Side-chain replacements in an antibody Fv against a putative pterin-4-alpha-carbinolamine dehydratase

A tyrosine on a short loop between two strands is the most distinctive residue of this site on the target, a putative bacterial pterin-4-alpha-carbinolamine dehydratase. The binder is an antibody Fv of 229 residues. All structures and binding changes described here come from computer prediction, and none is measured.

Target sequence: MQTEKYDQAQIQALLVELNQAHSGWHLEEGKITKQFVFADFVTAFGFMSMVALYAEKMDHHPEWFNVYSKVKVQLTTHDVSGISEKDVRLAKHMDACAASLTEA

Starting design: VH: QVQLVQSGAEVKKPGASVKVSCKASGYTFIGFFMHWVRQAPGQGLEWMGRIATRFGNTKYAPRLQDRVTMTRDTSTSTVYMELSSLRSEDTAVYYCARLSTNVPSYWGQGTTVTVSS VL: DVVMTQSPLSLPVTLGQPASISCKSSQSKNPYDPFVSYNWFQQRPGQSPRRLIYEKILRDSGVPDRFSGSGSGTDFTLKISRVEAEDVGVYYCMQDFIDSITFGQGTRLEIK

The two are predicted to dock like this:
Amino acid sequence: MQTEKYDQAQIQALLVELNQAHSGWHLEEGKITKQFVFADFVTAFGFMSMVALYAEKMDHHPEWFNVYSKVKVQLTTHDVSGISEKDVRLAKHMDACAASLTEA
Amino acid sequence: QVQLVQSGAEVKKPGASVKVSCKASGYTFIGFFMHWVRQAPGQGLEWMGRIATRFGNTKYAPRLQDRVTMTRDTSTSTVYMELSSLRSEDTAVYYCARLSTNVPSYWGQGTTVTVSS
Amino acid sequence: DVVMTQSPLSLPVTLGQPASISCKSSQSKNPYDPFVSYNWFQQRPGQSPRRLIYEKILRDSGVPDRFSGSGSGTDFTLKISRVEAEDVGVYYCMQDFIDSITFGQGTRLEIK
Repeated sequence: MQTEKYDQAQIQALLVELNQAHSGWHLEEGKITKQFVFADFVTAFGFMSMVALYAEKMDHHPEWFNVYSKVKVQLTTHDVSGISEKDVRLAKHMDACAASLTEA
Repeated sequence: QVQLVQSGAEVKKPGASVKVSCKASGYTFIGFFMHWVRQAPGQGLEWMGRIATRFGNTKYAPRLQDRVTMTRDTSTSTVYMELSSLRSEDTAVYYCARLSTNVPSYWGQGTTVTVSS
Repeated sequence: DVVMTQSPLSLPVTLGQPASISCKSSQSKNPYDPFVSYNWFQQRPGQSPRRLIYEKILRDSGVPDRFSGSGSGTDFTLKISRVEAEDVGVYYCMQDFIDSITFGQGTRLEIK
């Protein structure tokens, strides 16, 4: 089964859906992009560690940078040179991880 | 509902210190930085610094770092900003603010500090 | 030190007409450019500031769609497609760079 590339209309609809629960997702240079901001480094690192588990399970990995409390994430599917359902699924998991670390 | 409630107005003489409090409610206190921003009469916004509330790590604007101290009390979800060696130029409204990309910004109501002889 | 320069500093506008405010960061090229966040704040008379736009282009919750942000590199613009009476106030651009914040000097928007 091939991974399906989303067209622009589909990407726009998916960004609206993603941003309903947790905002900040947008397109930057063809990639689904969000900057996560935490209260300290240990929380940012914890977020990345939790996401790493999901990324390994689904065999789909983010492009990301971390400096101190910030993690800038870009999601893309290289196999289709664009955005696929894998990017959206990982984005949703990232939002869930961040929420669990910032909520009591 | 997120609320940031600041202590009341202060009148101080030059050379004194002022300590402004900001009590947070409606969210996980240690999950966000707290910033302090001031605004002199008729002037723009000036960032003073921020405190990382979990361990109390601070970062201050270079112009103020010799005179400002920020602390917090996690048991009361309260942050404090103390400015020492007050000058007339420090007359301003002082705001605490939760400024996070992930959620909307929230600002306290402001605390007027007046420095006059 | 980063300086955020706004233009214009005073903006009289006729009701219903568009308004545009530009901001330029003095930030020079560095390896942390991807972490610089650019935002727009509104301060209505007698009120605390509120965020309108974050990450250059994203509207904050509850912000009307007549407000939009755009930008490239160090140049950023806030646009109001049709100015309304409640838009009177001072607008600030803001740069957030690794938890250090710099505000622009502000643009006072007034109705002619």

Binder residues carry H: for the heavy chain or L: for the light chain, and target residues have no prefix. Numbering is sequential along each chain and follows no antibody scheme.

1. The model suggests that L:L58V, in CDR-L2, leaves affinity for the target lower than in the starting design. Valine is shorter than leucine and branches closer to the backbone. Neither design can be placed reliably on the target, so no particular contact explains the loss.

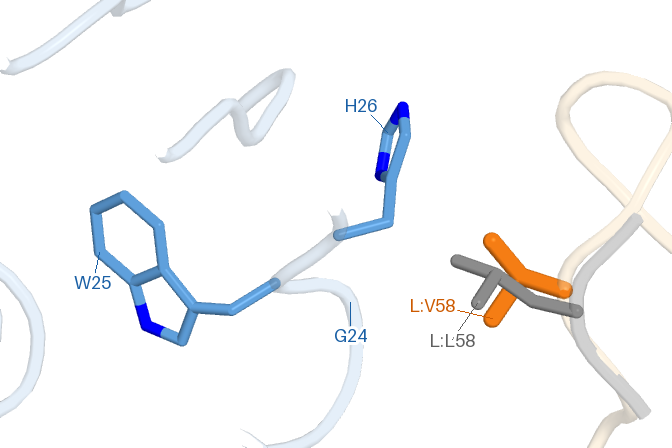
L:L58V is shown with target Gly24, Trp25 and His26, the old side chain in gray, the new one in orange and the target residues in blue. In every panel, a dashed line is a polar contact in that particular model; only those that persist from model to model count as bonds in the text.

2. L:F97Y, in CDR-L3, is predicted to disfavor binding relative to the starting design. The replacement adds a hydroxyl to the ring, but the binding geometry is uncertain with or without it, and the cause remains open.

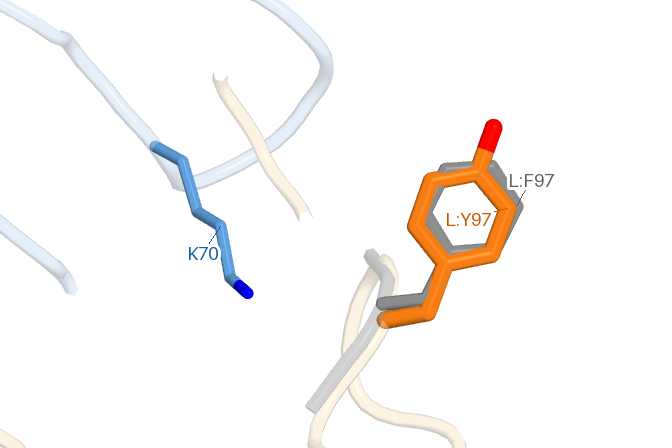
L:F97Y is shown with target Lys70.

3. Computed affinity after L:E55H, in CDR-L2, stands below that of the starting design. A negative carboxylate gives way to a mostly neutral ring. With no dependable model of either complex, the effects of charge and shape cannot be separated.

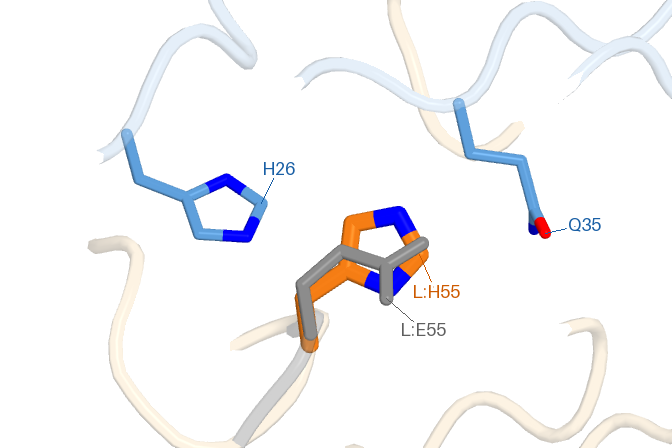
L:E55H is shown with target His26 and Gln35.

4. The H:R54T mutant, altered in CDR-H2, is expected to be less able to bind the target. Threonine lacks both the reach and the positive charge of arginine, though again there are no trustworthy contacts to compare. The starting design remains the best design so far.

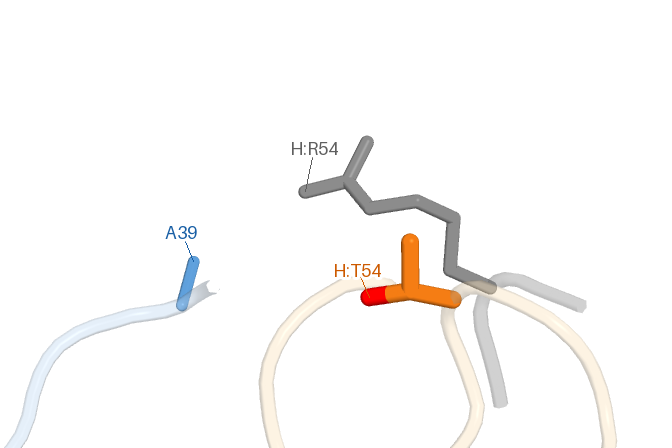
H:R54T is shown with target Ala39, with the old binder laid onto the new pose.

5. Within CDR-H1, the H:G31S replacement increases predicted affinity. The binder now settles into a defined position, where H:Ser31 rests against the helical residue Thr102 and hydrogen bonds to its backbone. Glycine has no side chain to offer, so the small hydroxyl group plausibly helps anchor the loop. This mutant becomes the best design so far.

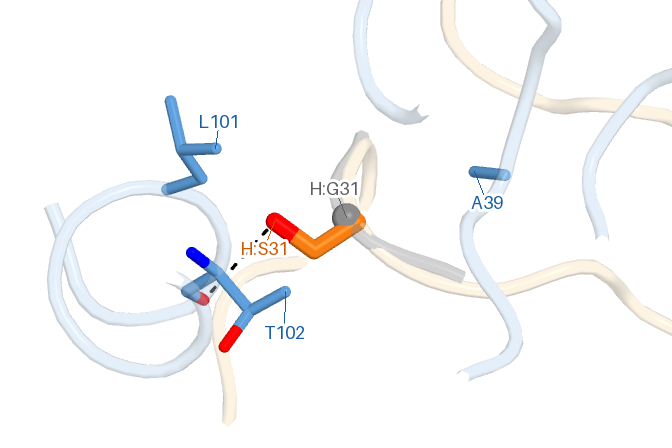
H:G31S is shown with target Ala39, Leu101 and Thr102.

6. The prediction is that H:F55R, in CDR-H2, strengthens binding. The phenylalanine only grazes Asp40 and Val42, and the arginine only grazes Asp40, but the surrounding contacts shift. H:Arg54 comes to lie against Ala39 and H:Asn57 gains a hydrogen bond to Tyr68, while H:Arg54 gives up its salt bridge with Asp40 and H:Phe33 stops packing against Tyr68 and Ser69. A positive charge may suit the neighborhood of Asp40 better than a hydrophobic ring, although the rearrangement could also account for the gain. The replacement is carried forward with H:G31S.

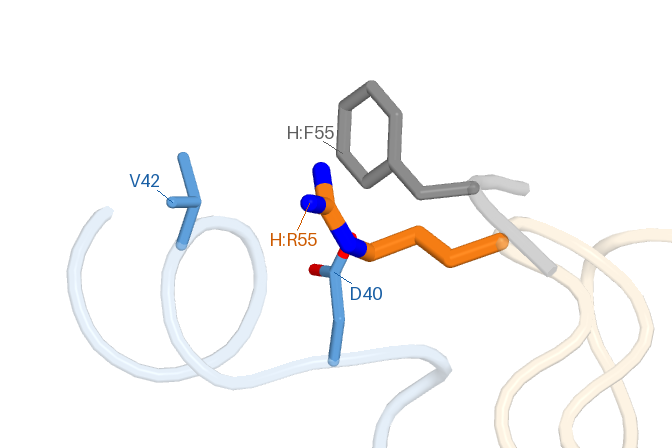
H:F55R is shown with target Asp40 and Val42.

7. The model suggests that H:R54K leaves affinity far lower than in the best design so far. H:Arg54 packs against Ala39 and hydrogen bonds to Thr43, whereas the lysine mutant has no reliable placement on the target. Charge alone is apparently insufficient. Since threonine also fares worse here, the position probably depends on the length of arginine and its flat, hydrogen-bonding guanidinium group.

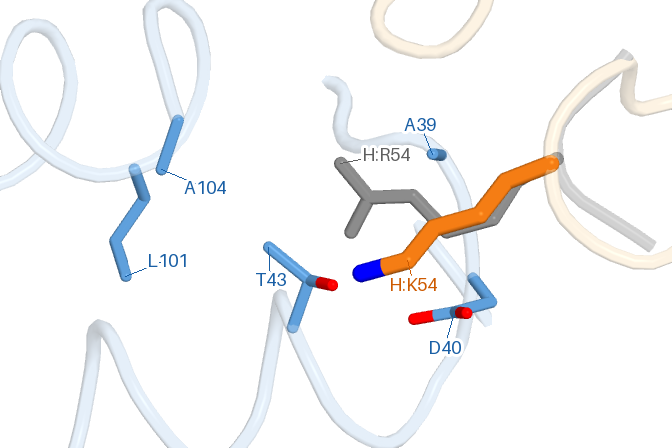
H:R54K is shown with target Ala39, Asp40, Thr43, Leu101 and Ala104.

8. L:F35R, in CDR-L1, is predicted to disfavor binding strongly. L:Phe35 lies across the strand residues Phe65, Asn66, Val67, Lys70 and Lys72, and with arginine the modelled complex becomes uncertain. The likely cost is twofold: a ring that covers nonpolar surface is removed, and a positive charge is brought toward the target's lysines. Phenylalanine stays.

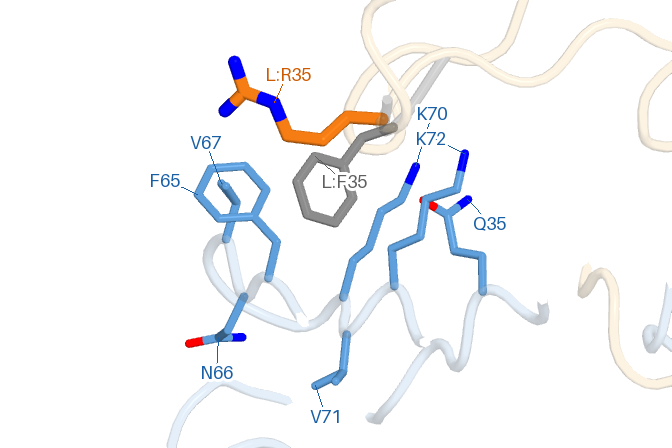
L:F35R is laid onto the earlier design's pose, with target residues including Phe65, Asn66, Val67, Lys70 and Lys72.

9. Modelled affinity after H:S31T stands below that of the best design so far. Threonine still touches Thr102 but loses the hydrogen bond to its backbone, and a regained salt bridge between H:Arg54 and Asp40 does not compensate. Both side chains carry a hydroxyl, so the extra methyl group may keep it from pointing where the bond requires. Serine is retained.

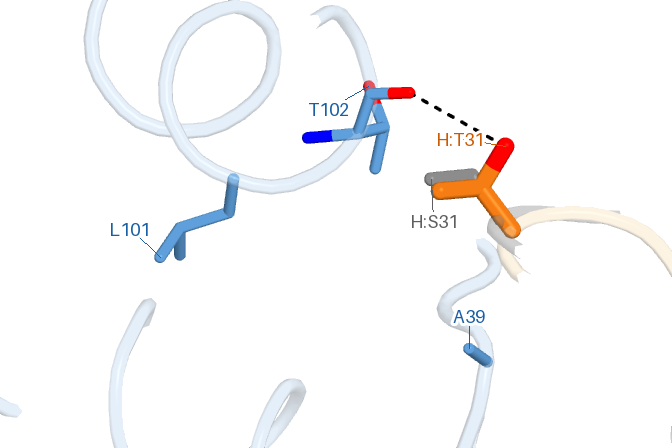
H:S31T is shown with target Ala39, Leu101 and Thr102.

10. The L:Y54H mutant is expected to be much less able to bind the target. Although L:Tyr54 is a framework residue, it sits against the loop residue Gly24 and hydrogen bonds to its backbone. With histidine, the binder's position is no longer well defined. Glycine leaves the main chain accessible, and the smaller ring probably cannot reach it as tyrosine does. The replacement is dropped.

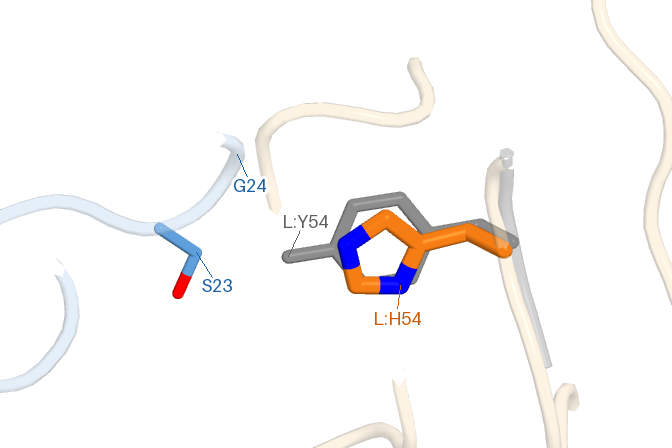
L:Y54H is laid onto the earlier design's pose, with target Ser23 and Gly24.

11. Within CDR-H2, the H:R55K replacement leaves predicted affinity about the same. Lysine, like arginine, makes only glancing contact with Asp40. This fits a peripheral position where either flexible, positive side chain serves, in contrast to neighboring H:Arg54. The best design so far keeps H:Arg55.

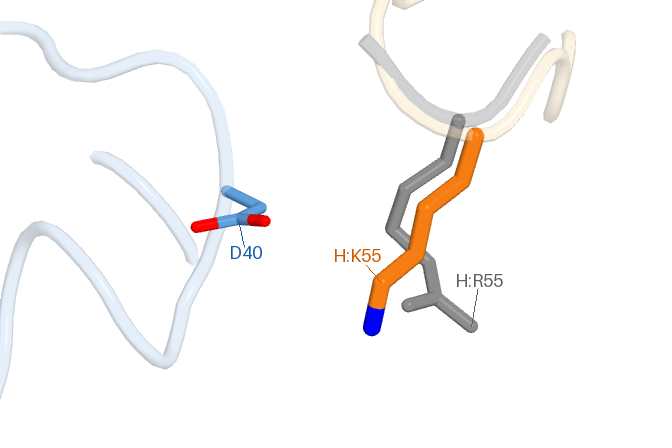
H:R55K is shown with target Asp40.

12. The expectation from the model is that H:S31G, a return to the starting residue, weakens binding. The hydrogen bond and packing with Thr102 disappear, glycine merely brushes Ala39, and H:Arg54 loses its own packing against Ala39. Serine thus outranks glycine with either phenylalanine or arginine at H:55, and it is kept.

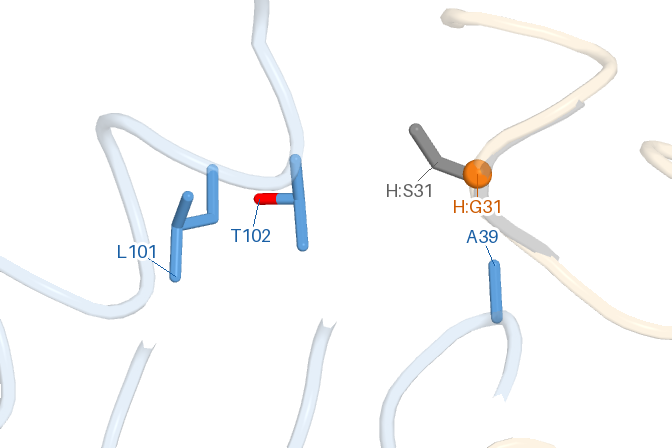
H:S31G is shown with target Ala39, Leu101 and Thr102.

13. The model suggests that L:P34I, in CDR-L1, leaves affinity higher than before. Isoleucine preserves the hydrogen bond from this residue's backbone to Lys72 and adds packing against Phe65. In CDR-L3, L:Ile98 also comes into contact with Val67. Fuller coverage of the hydrophobic strand surface is a reasonable explanation, and freeing the loop from proline's constraint may contribute. This mutant becomes the best design so far.

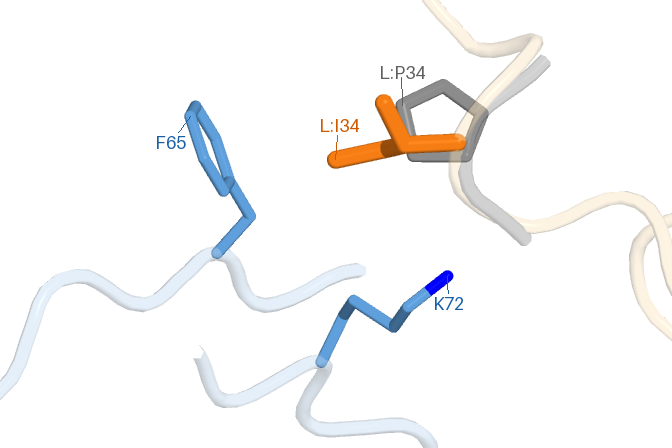
L:P34I is shown with target Phe65 and Lys72.

14. H:V103Y, in CDR-H3, is predicted to favor binding. Valine makes no lasting contact with the target, whereas tyrosine lies against Thr102 and hydrogen bonds to Glu103. The backbone of L:Phe35 also gains a hydrogen bond to Gln35. The longer side chain appears to span a gap, offering a ring for packing and a hydroxyl suited to an acidic partner. The replacement is carried forward.

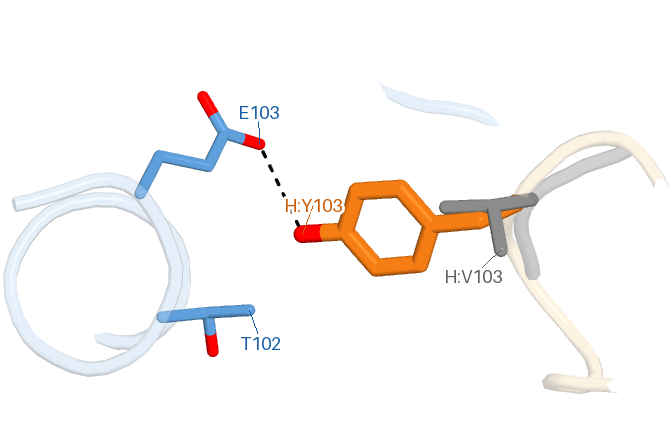
H:V103Y is shown with target Thr102 and Glu103.

15. Computed affinity after L:Y54W stands far below that of the best design so far. Tryptophan contacts Ser23 as well as Gly24, but the hydrogen bond to the Gly24 backbone is lost, as is the packing of H:Asn102 against Lys34. Both a smaller and a larger ring fare badly here, which suggests that the placement of the tyrosine hydroxyl matters more than aromatic bulk. Tyrosine stays.

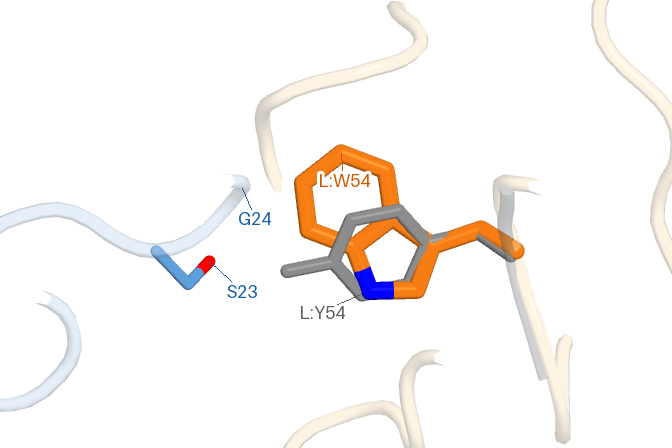
L:Y54W is shown with target Ser23 and Gly24.

The best design overall is mutant 14, which combines H:G31S, H:F55R, H:V103Y and L:P34I. Its predicted binding is far better than that of the starting design, and its interface is modelled with confidence.

Final design: VH: QVQLVQSGAEVKKPGASVKVSCKASGYTFISFFMHWVRQAPGQGLEWMGRIATRRGNTKYAPRLQDRVTMTRDTSTSTVYMELSSLRSEDTAVYYCARLSTNYPSYWGQGTTVTVSS VL: DVVMTQSPLSLPVTLGQPASISCKSSQSKNPYDIFVSYNWFQQRPGQSPRRLIYEKILRDSGVPDRFSGSGSGTDFTLKISRVEAEDVGVYYCMQDFIDSITFGQGTRLEIK

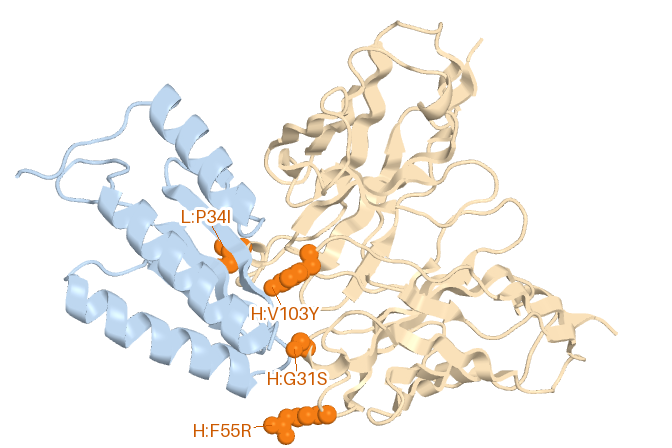
The whole final complex is shown with the target in pale blue, the binder in pale orange and the side chains that differ from the start as orange spheres.

On the target's strands, the predictions favor hydrophobic cover: an aromatic ring at L:Phe35 over the patch around Phe65 and Val67, with L:Ile34 beside it on Phe65. L:Tyr32 and L:Ile98 also pack against Val67, L:Asp96 forms a salt bridge with Lys70, and L:Ser37 and H:Asn102 hydrogen bond to Gln35. The loop tyrosine, Tyr68, is met by H:Phe33 and H:Asn57. No mutant tests these supporting positions directly.

Around the helices and loops, the predictions favor well-placed hydrogen bonds. These come from a small serine at H:31 for the Thr102 backbone, a tyrosine at H:103 for Glu103, an arginine at H:54 for Thr43 and the framework tyrosine at L:54 for the Gly24 backbone. At H:55, near Asp40, arginine and lysine do about equally well. L:Glu55 and L:Leu58, which both contact His26 in the final complex, are worth keeping along with L:Phe97, although their replacements are compared only in designs of uncertain geometry.

The changes to avoid most are those with the largest predicted losses: arginine in place of L:Phe35, lysine in place of H:Arg54, and histidine or tryptophan in place of L:Tyr54. Where a side chain makes a specific hydrogen bond to this target, the predictions favor keeping it even over a close chemical relative.